Interviewer: A tryptophan lies on a helix of our target, a bacterial acylphosphatase, at the site facing our nanobody binder.

The target sequence: MTHRQIQTHVLVTGRVQGVSYRAATRKMALQLNLRGWVRNLPDGRVEAVFAGVEPSVHAMVAWCQRGPLHAAVSDVATARQPIEAFSGFDIRPTPPAPQDPPDAATE

The starting binder: EVQLVESGGGLVQPGGSLTLSCAASGFTSDLFLMAWYRQAPGKKRELVAYILDDGSTGYMKSVKGRFTISRDNAKNSVYLQMNSLRAEDTAVYYCAAIDFELAKRYWGQGTLVTVSS

Predicted complex (target, then binder):
């Protein structure tokens, strides 16, 4: 075994939307041979999942602290996850904001 | 023009040491990551070690404790000190760098390290 694979969930807080954060994240993740995804959240944060060899995931999280030129990152929260199969690194759509009936319905 | 120029490869006996050097030129922004990769005959190119612009490092398991990566930001240079060399370390070693702003990876030409009696 030459590489240990891990998966890390990341939440980025700050001025991180509207500054090309997702596109820059995908570019860097691909250069680090990582799989997973990145998306904007309705609350203004950026959410990502990075899967790959442990040194590369750690480098990616370090990059997230700085982000692209016009970002102003105030926090990067991380949590280890069980590894999943991903075929590449995708930009995912923003999920809908919570609405009434989802709390009252069986969605 | 962006260039990465490796040097220091050669023939060495098992248990010996070599230092690889890589000089980067032509970059207009910070280098986020400098790294060494290697490719043995018939195998895929694999990451050996990296060093970030903040000085943090990572190593593949088989070289940890034997190899040390360092960088000199004033010279835009990265080094790989290889100690306790083994036959399985025989490979072409490639310098790589990732530009912070463009997130583009650049490769050097490679330098051959042969570990043999």

Numbering is sequential along each chain, with no antibody scheme. How do they meet?

Designer: No binder here has been made or tested, so all structures and outcomes are predictions. Binder F32 and F100 rest against that tryptophan, target W63, while binder D30 and D53 form salt bridges with target R66. The binder's CDR2 loop covers target P55 and A59, and its CDR3 reaches target K27, M28 and Q31. Each binder mutant is compared with the best design so far, the incumbent.

Interviewer: Suppose we swap in L52->F. Is that an upgrade?

Designer: No, a large predicted downgrade. This CDR2 leucine sits against target A59, and with phenylalanine there is no reliable docking. The ring is probably too bulky so close to the helix.

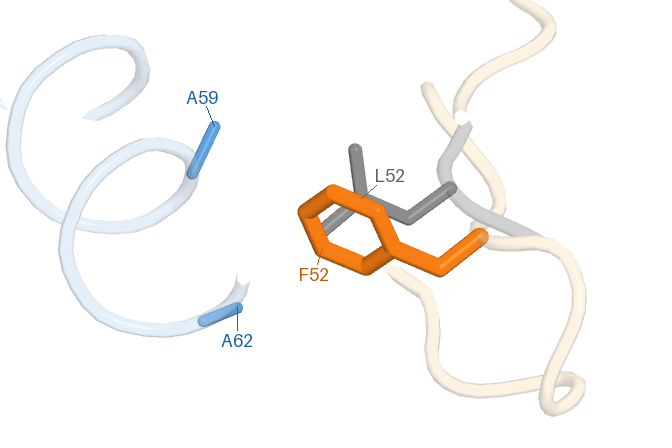
L52->F near target A59 and A62, with the old side chain gray, the new one orange and target residues blue. Only one of the repeated predictions is pictured each time, with dashes for its possible hydrogen bonds; a bond that most other predictions lack is treated as absent in the text.

Interviewer: Does the R105->L mutant lose affinity?

Designer: No, predicted affinity is preserved, and the incumbent stays. The CDR3 arginine lies against target Q31 and hydrogen-bonds with it, whereas leucine only grazes it. Those bonds seem dispensable here.

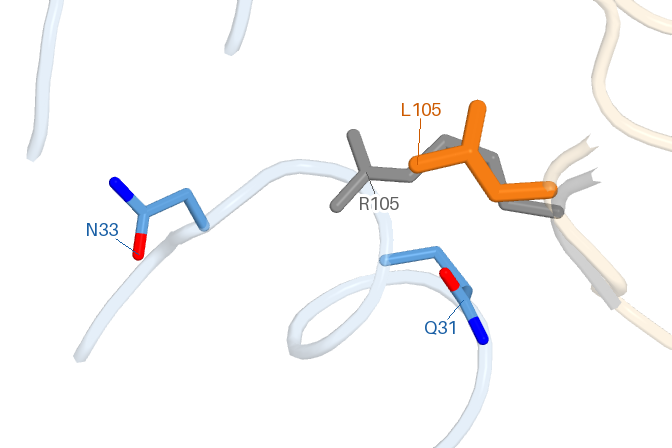
R105->L beside target Q31 and N33.

Interviewer: Does E101->D/A103->G bind more tightly?

Designer: No, modelled binding is far weaker. In CDR3, E101 brushes target L69, while A103 nestles against target K27 and M28, its backbone bonding to target Q31. The mutant has no convincing placement. Glycine may cost packing and loosen the loop, though this pair alone cannot assign blame.

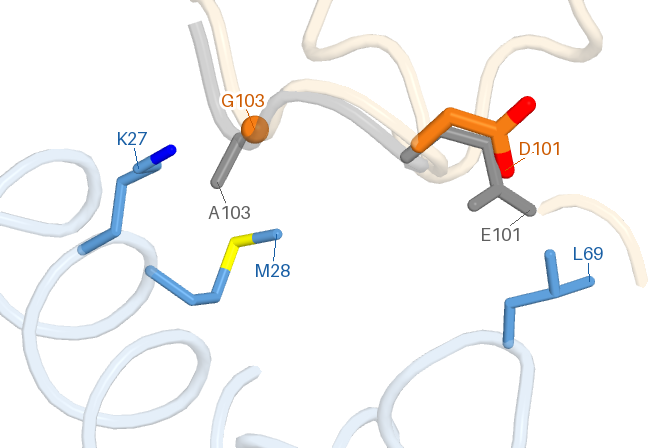
E101->D/A103->G with target K27, M28 and L69.

Interviewer: Does K104->Y make a weaker binder?

Designer: No, predicted binding is about unchanged, and the edit is not kept. This CDR3 position loses its faint touch on target Q31. Binder E101 gains contact with target L69, and binder R105 trades one hydrogen bond to target Q31 for another, with no evident net benefit.

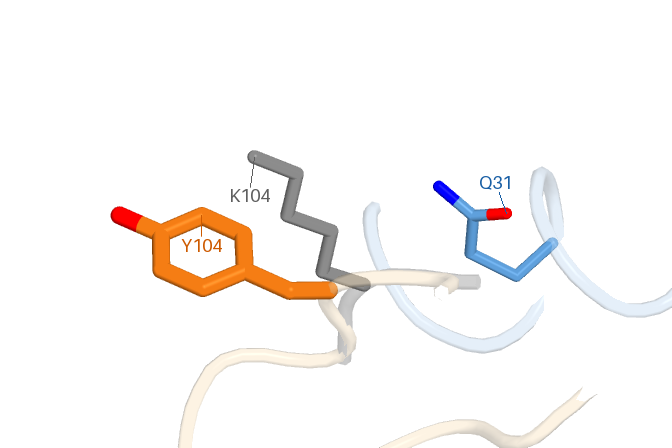
K104->Y near target Q31.

Interviewer: True or false: with A103->Y/K104->H, it no longer binds as well.

Designer: False, it is expected to bind about as well, so the incumbent remains. Tyrosine keeps alanine's contacts and adds target A24 and W63, histidine skims target Q31 as lysine does, and binder R105 gains a hydrogen bond to target N33. There seems to be room for a ring, but added contact need not mean improvement.

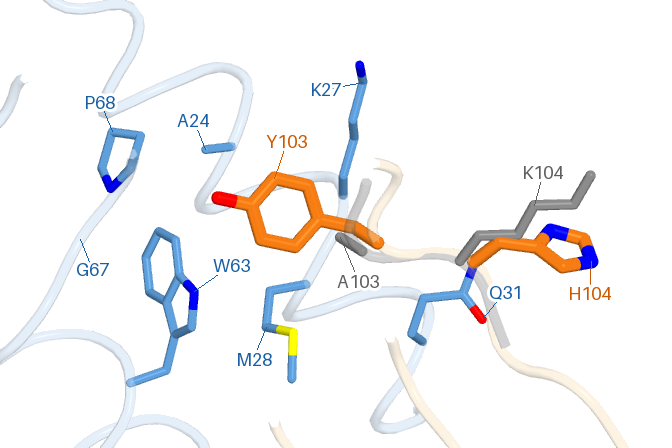
A103->Y/K104->H among target residues including A24, K27, M28, Q31 and W63.

Interviewer: Would E101->W/R105->Q be an upgrade?

Designer: No, a predicted downgrade. The original residues meet target L69 lightly and Q31 closely, but the mutant's placement is uncertain. Since leucine is tolerated at binder position 105, the bulky tryptophan is a suspect, though unproven.

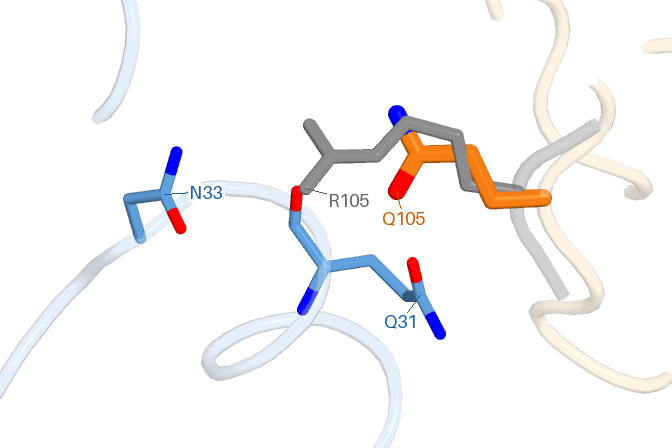
R105->Q beside target Q31 and N33.

Interviewer: Does I98->V/F100->E lose affinity?

Designer: Yes, the computed loss is large. In CDR3, I98 touches target M28, and F100 lies across target W63, R66 and G67. No dependable complex emerges for the mutant. Shortening one hydrophobic side chain and putting a charge in place of the other plausibly strips away central packing.

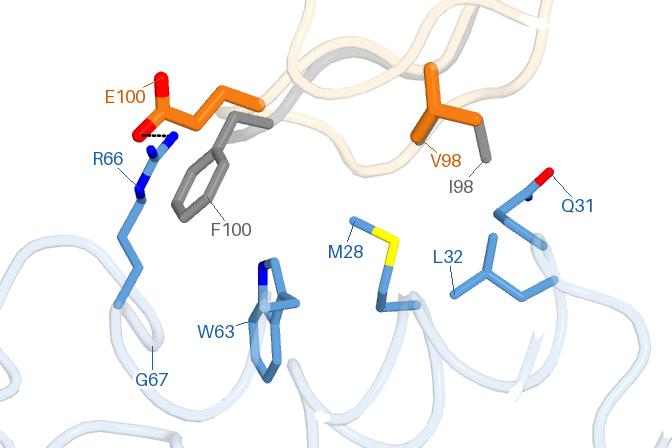
I98->V/F100->E with target M28, Q31, L32, W63, R66 and G67.

Interviewer: Does F32->M/L102->T bind more tightly than the incumbent?

Designer: No, predicted binding is weaker. In CDR1, F32 spans target M28 and W63, whereas methionine meets W63 and R66, and CDR2 contacts shift toward target A62. Position 102 in CDR3 just grazes target K27 either way. Losing the aromatic bridge between helices may matter, but neither edit is isolated.

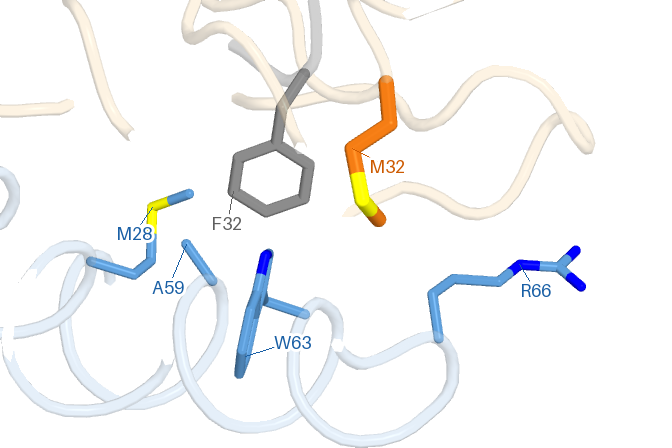
F32->M with target M28, A59, W63 and R66.

Interviewer: Does D99->G weaken the binder?

Designer: Yes, it is predicted to be weaker. Either residue scarcely reaches target M28, and binder E101 even gains packing on target L69, so the contacts do not explain it. Glycine may make CDR3 too flexible.

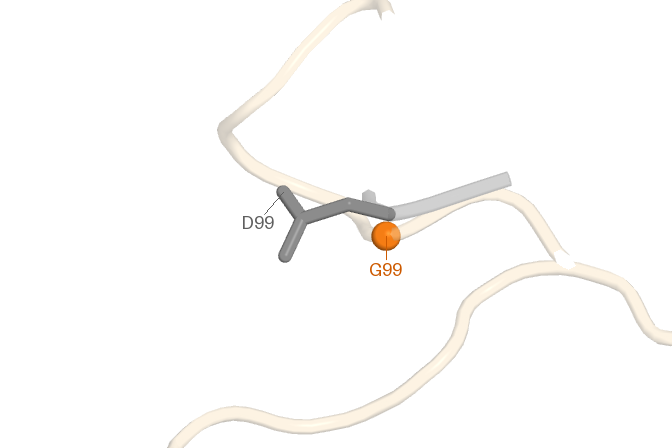
D99->G, with no target residue close enough to draw.

Interviewer: True or false: with E101->D alone, it binds less well.

Designer: False, modelled binding is much the same, and the incumbent stands. The light touch on target L69 disappears, as does binder R105's backbone bond to target Q31. This points to A103->G as the likelier problem in the earlier pair.

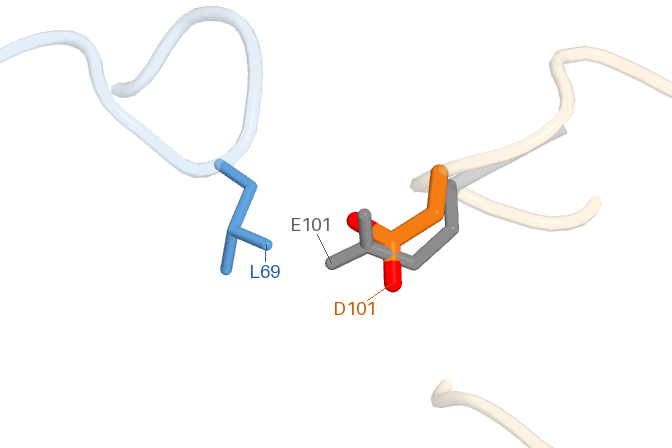
E101->D near target L69.

Interviewer: Suppose we swap in T57->S/D99->S. An upgrade?

Designer: Yes, a predicted upgrade, and this becomes the incumbent. Position 57 in CDR2 has no lasting target contact before or after, position 99 still skims target M28, and binder R105 loses its backbone bond to target Q31. The contacts do not explain the gain, and neither serine can take sole credit.

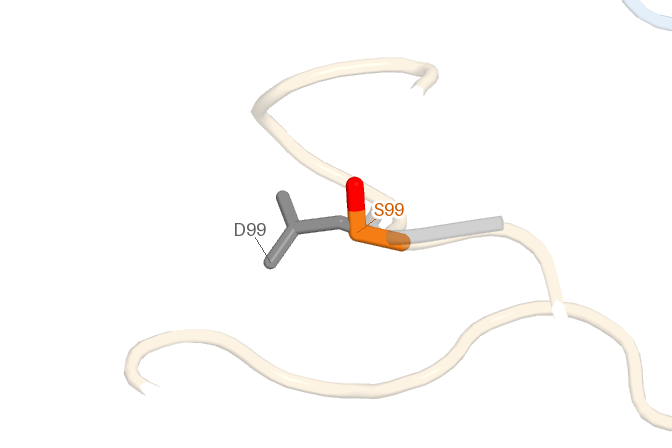
D99->S, with no target residue near enough to show.

Interviewer: Does F100->L lose affinity against this incumbent?

Designer: Yes, predicted affinity drops. Phenylalanine covers target W63, R66 and G67, while leucine hardly reaches the first two. Binder L52 also leaves target A59, although binder R105 regains its backbone bond. This patch apparently suits a broad, flat ring better than a smaller hydrophobic group.

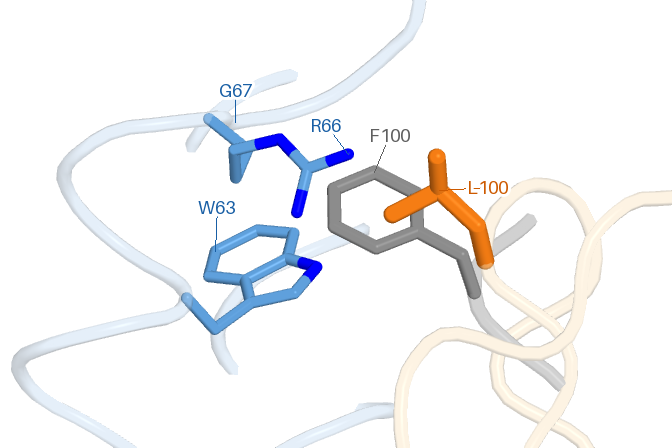
F100->L with target W63, R66 and G67.

Interviewer: Does the binder hold on more tightly with S56->I/S99->G?

Designer: No, computed binding is far weaker, with no trustworthy docking. In the incumbent, CDR2's S56 makes no stable contact and S99 only brushes target M28. Glycine may again loosen CDR3, and isoleucine's share is unknown.

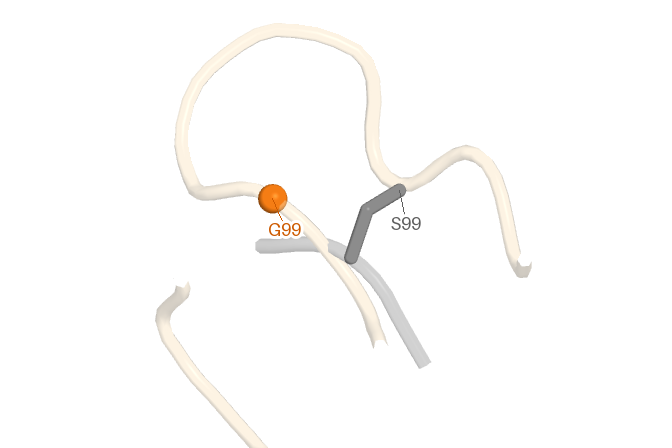
S99->G, with no target residue within drawing range.

Interviewer: Does L52->F weaken the binder now that it carries the two new serines?

Designer: Yes, greatly, by prediction. Leucine's fit against target A59 again gives way to an uncertain complex, so the serines seem to create no extra room.

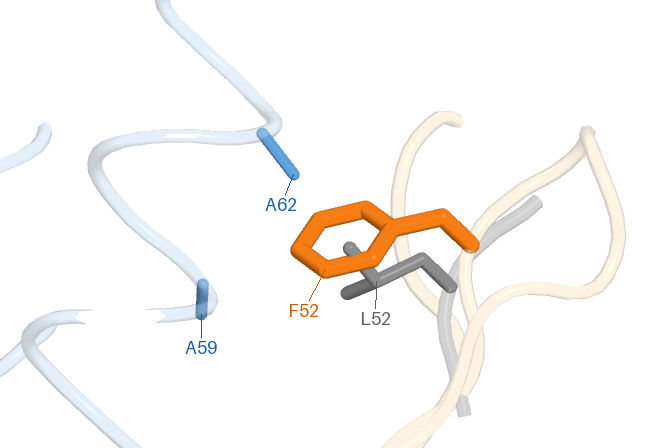
L52->F beside target A59 and A62.

Interviewer: True or false: with Y50->I, it no longer matches the incumbent's binding.

Designer: False, it is predicted to bind far better and becomes the incumbent. Both side chains rest on target P55 from CDR2, but now binder I98 also reaches target Q31 and L32, and binder R105 recovers its backbone bond to target Q31. The smaller side chain may let CDR3 settle closer to that helix.

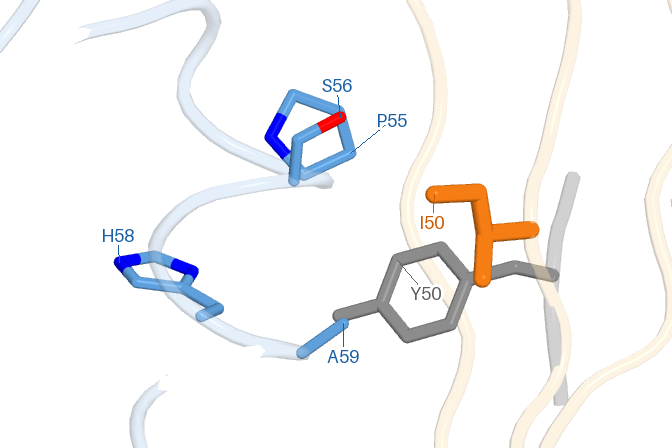
Y50->I with target P55, S56, H58 and A59.

Interviewer: With binder I50 in place, would L52->F be an upgrade?

Designer: No, a steep predicted downgrade. Leucine still contacts target A59, and the mutant cannot be placed reliably. Shrinking a neighbour apparently does not accommodate the ring.

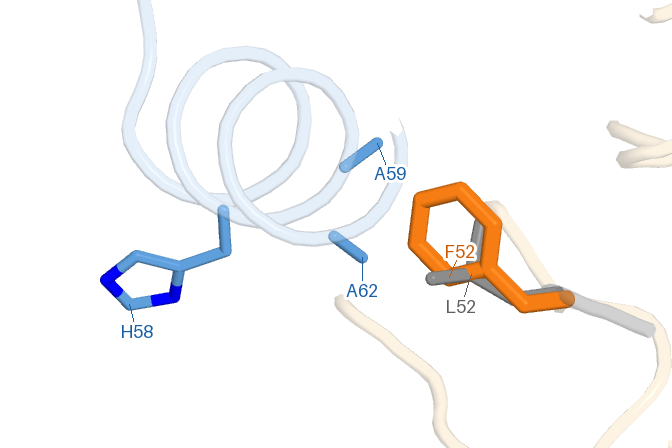
L52->F laid onto the earlier design's pose, near target H58, A59 and A62.

Interviewer: Does S29->F/F100->L lose affinity?

Designer: Yes, the modelled loss is large. Position 29 in CDR1 has no persistent contact either way, but L100 leaves the target's W63 patch for Q31 as the binder shifts. Despite new contacts elsewhere, binder F32 loses target M28 and W63, and binder D53 loses its salt bridge to target R66. F100->L is already unfavorable alone, though S29->F may contribute.

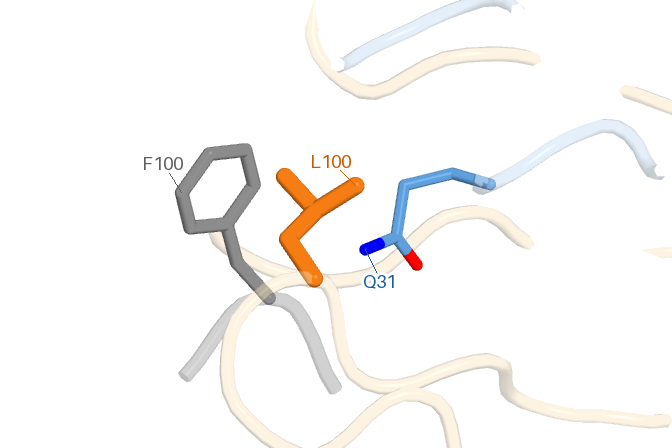
F100->L near target Q31, with the old binder laid onto the new pose.

Interviewer: Does S29->F/L52->F bind more tightly?

Designer: No, predicted binding is much weaker. The incumbent's S29 has no steady partner and its L52 meets target A59, while the mutant finds no credible fit. L52->F could account for this by itself, so we learn little about S29->F.

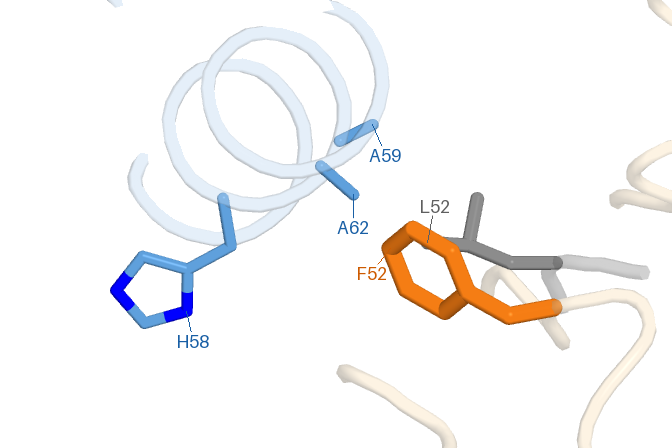
L52->F with target H58, A59 and A62.

Interviewer: Which design is best overall?

Designer: The one carrying Y50->I/T57->S/D99->S. It is predicted to bind far better than the start, with a confidently modelled interface.

Its sequence: EVQLVESGGGLVQPGGSLTLSCAASGFTSDLFLMAWYRQAPGKKRELVAIILDDGSSGYMKSVKGRFTISRDNAKNSVYLQMNSLRAEDTAVYYCAAISFELAKRYWGQGTLVTVSS

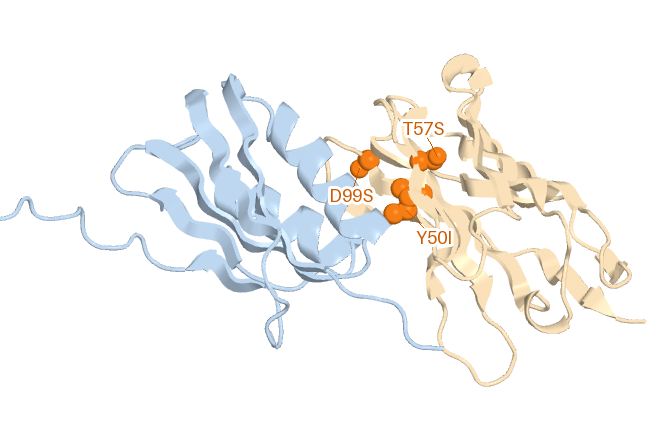
The final complex, with the target pale blue, the binder pale orange and side chains that differ from the start as orange spheres.

Interviewer: So what does this target want from a binder?

Designer: The predictions favor close hydrophobic packing across two helices. That means an aromatic ring at binder position 100 over target W63, R66 and G67, and probably another at 32 between target M28 and W63. In CDR2 they favor aliphatic side chains, I50 on target P55 and L52 on target A59. Binder I98 and A103 cover the target's M28 helix, with tyrosine also tolerated at 103.

Around that core, binder D53 pairs with target R66, and framework residues E46, L47 and M60 meet the target's H3, V53 and P55 patch. The serines at binder 57 and 99 are favored as a pair, while R105 looks replaceable. In the binder, the predictions argue against phenylalanine at 52, giving up the ring at 100, and glycine at 99 or, probably, 103.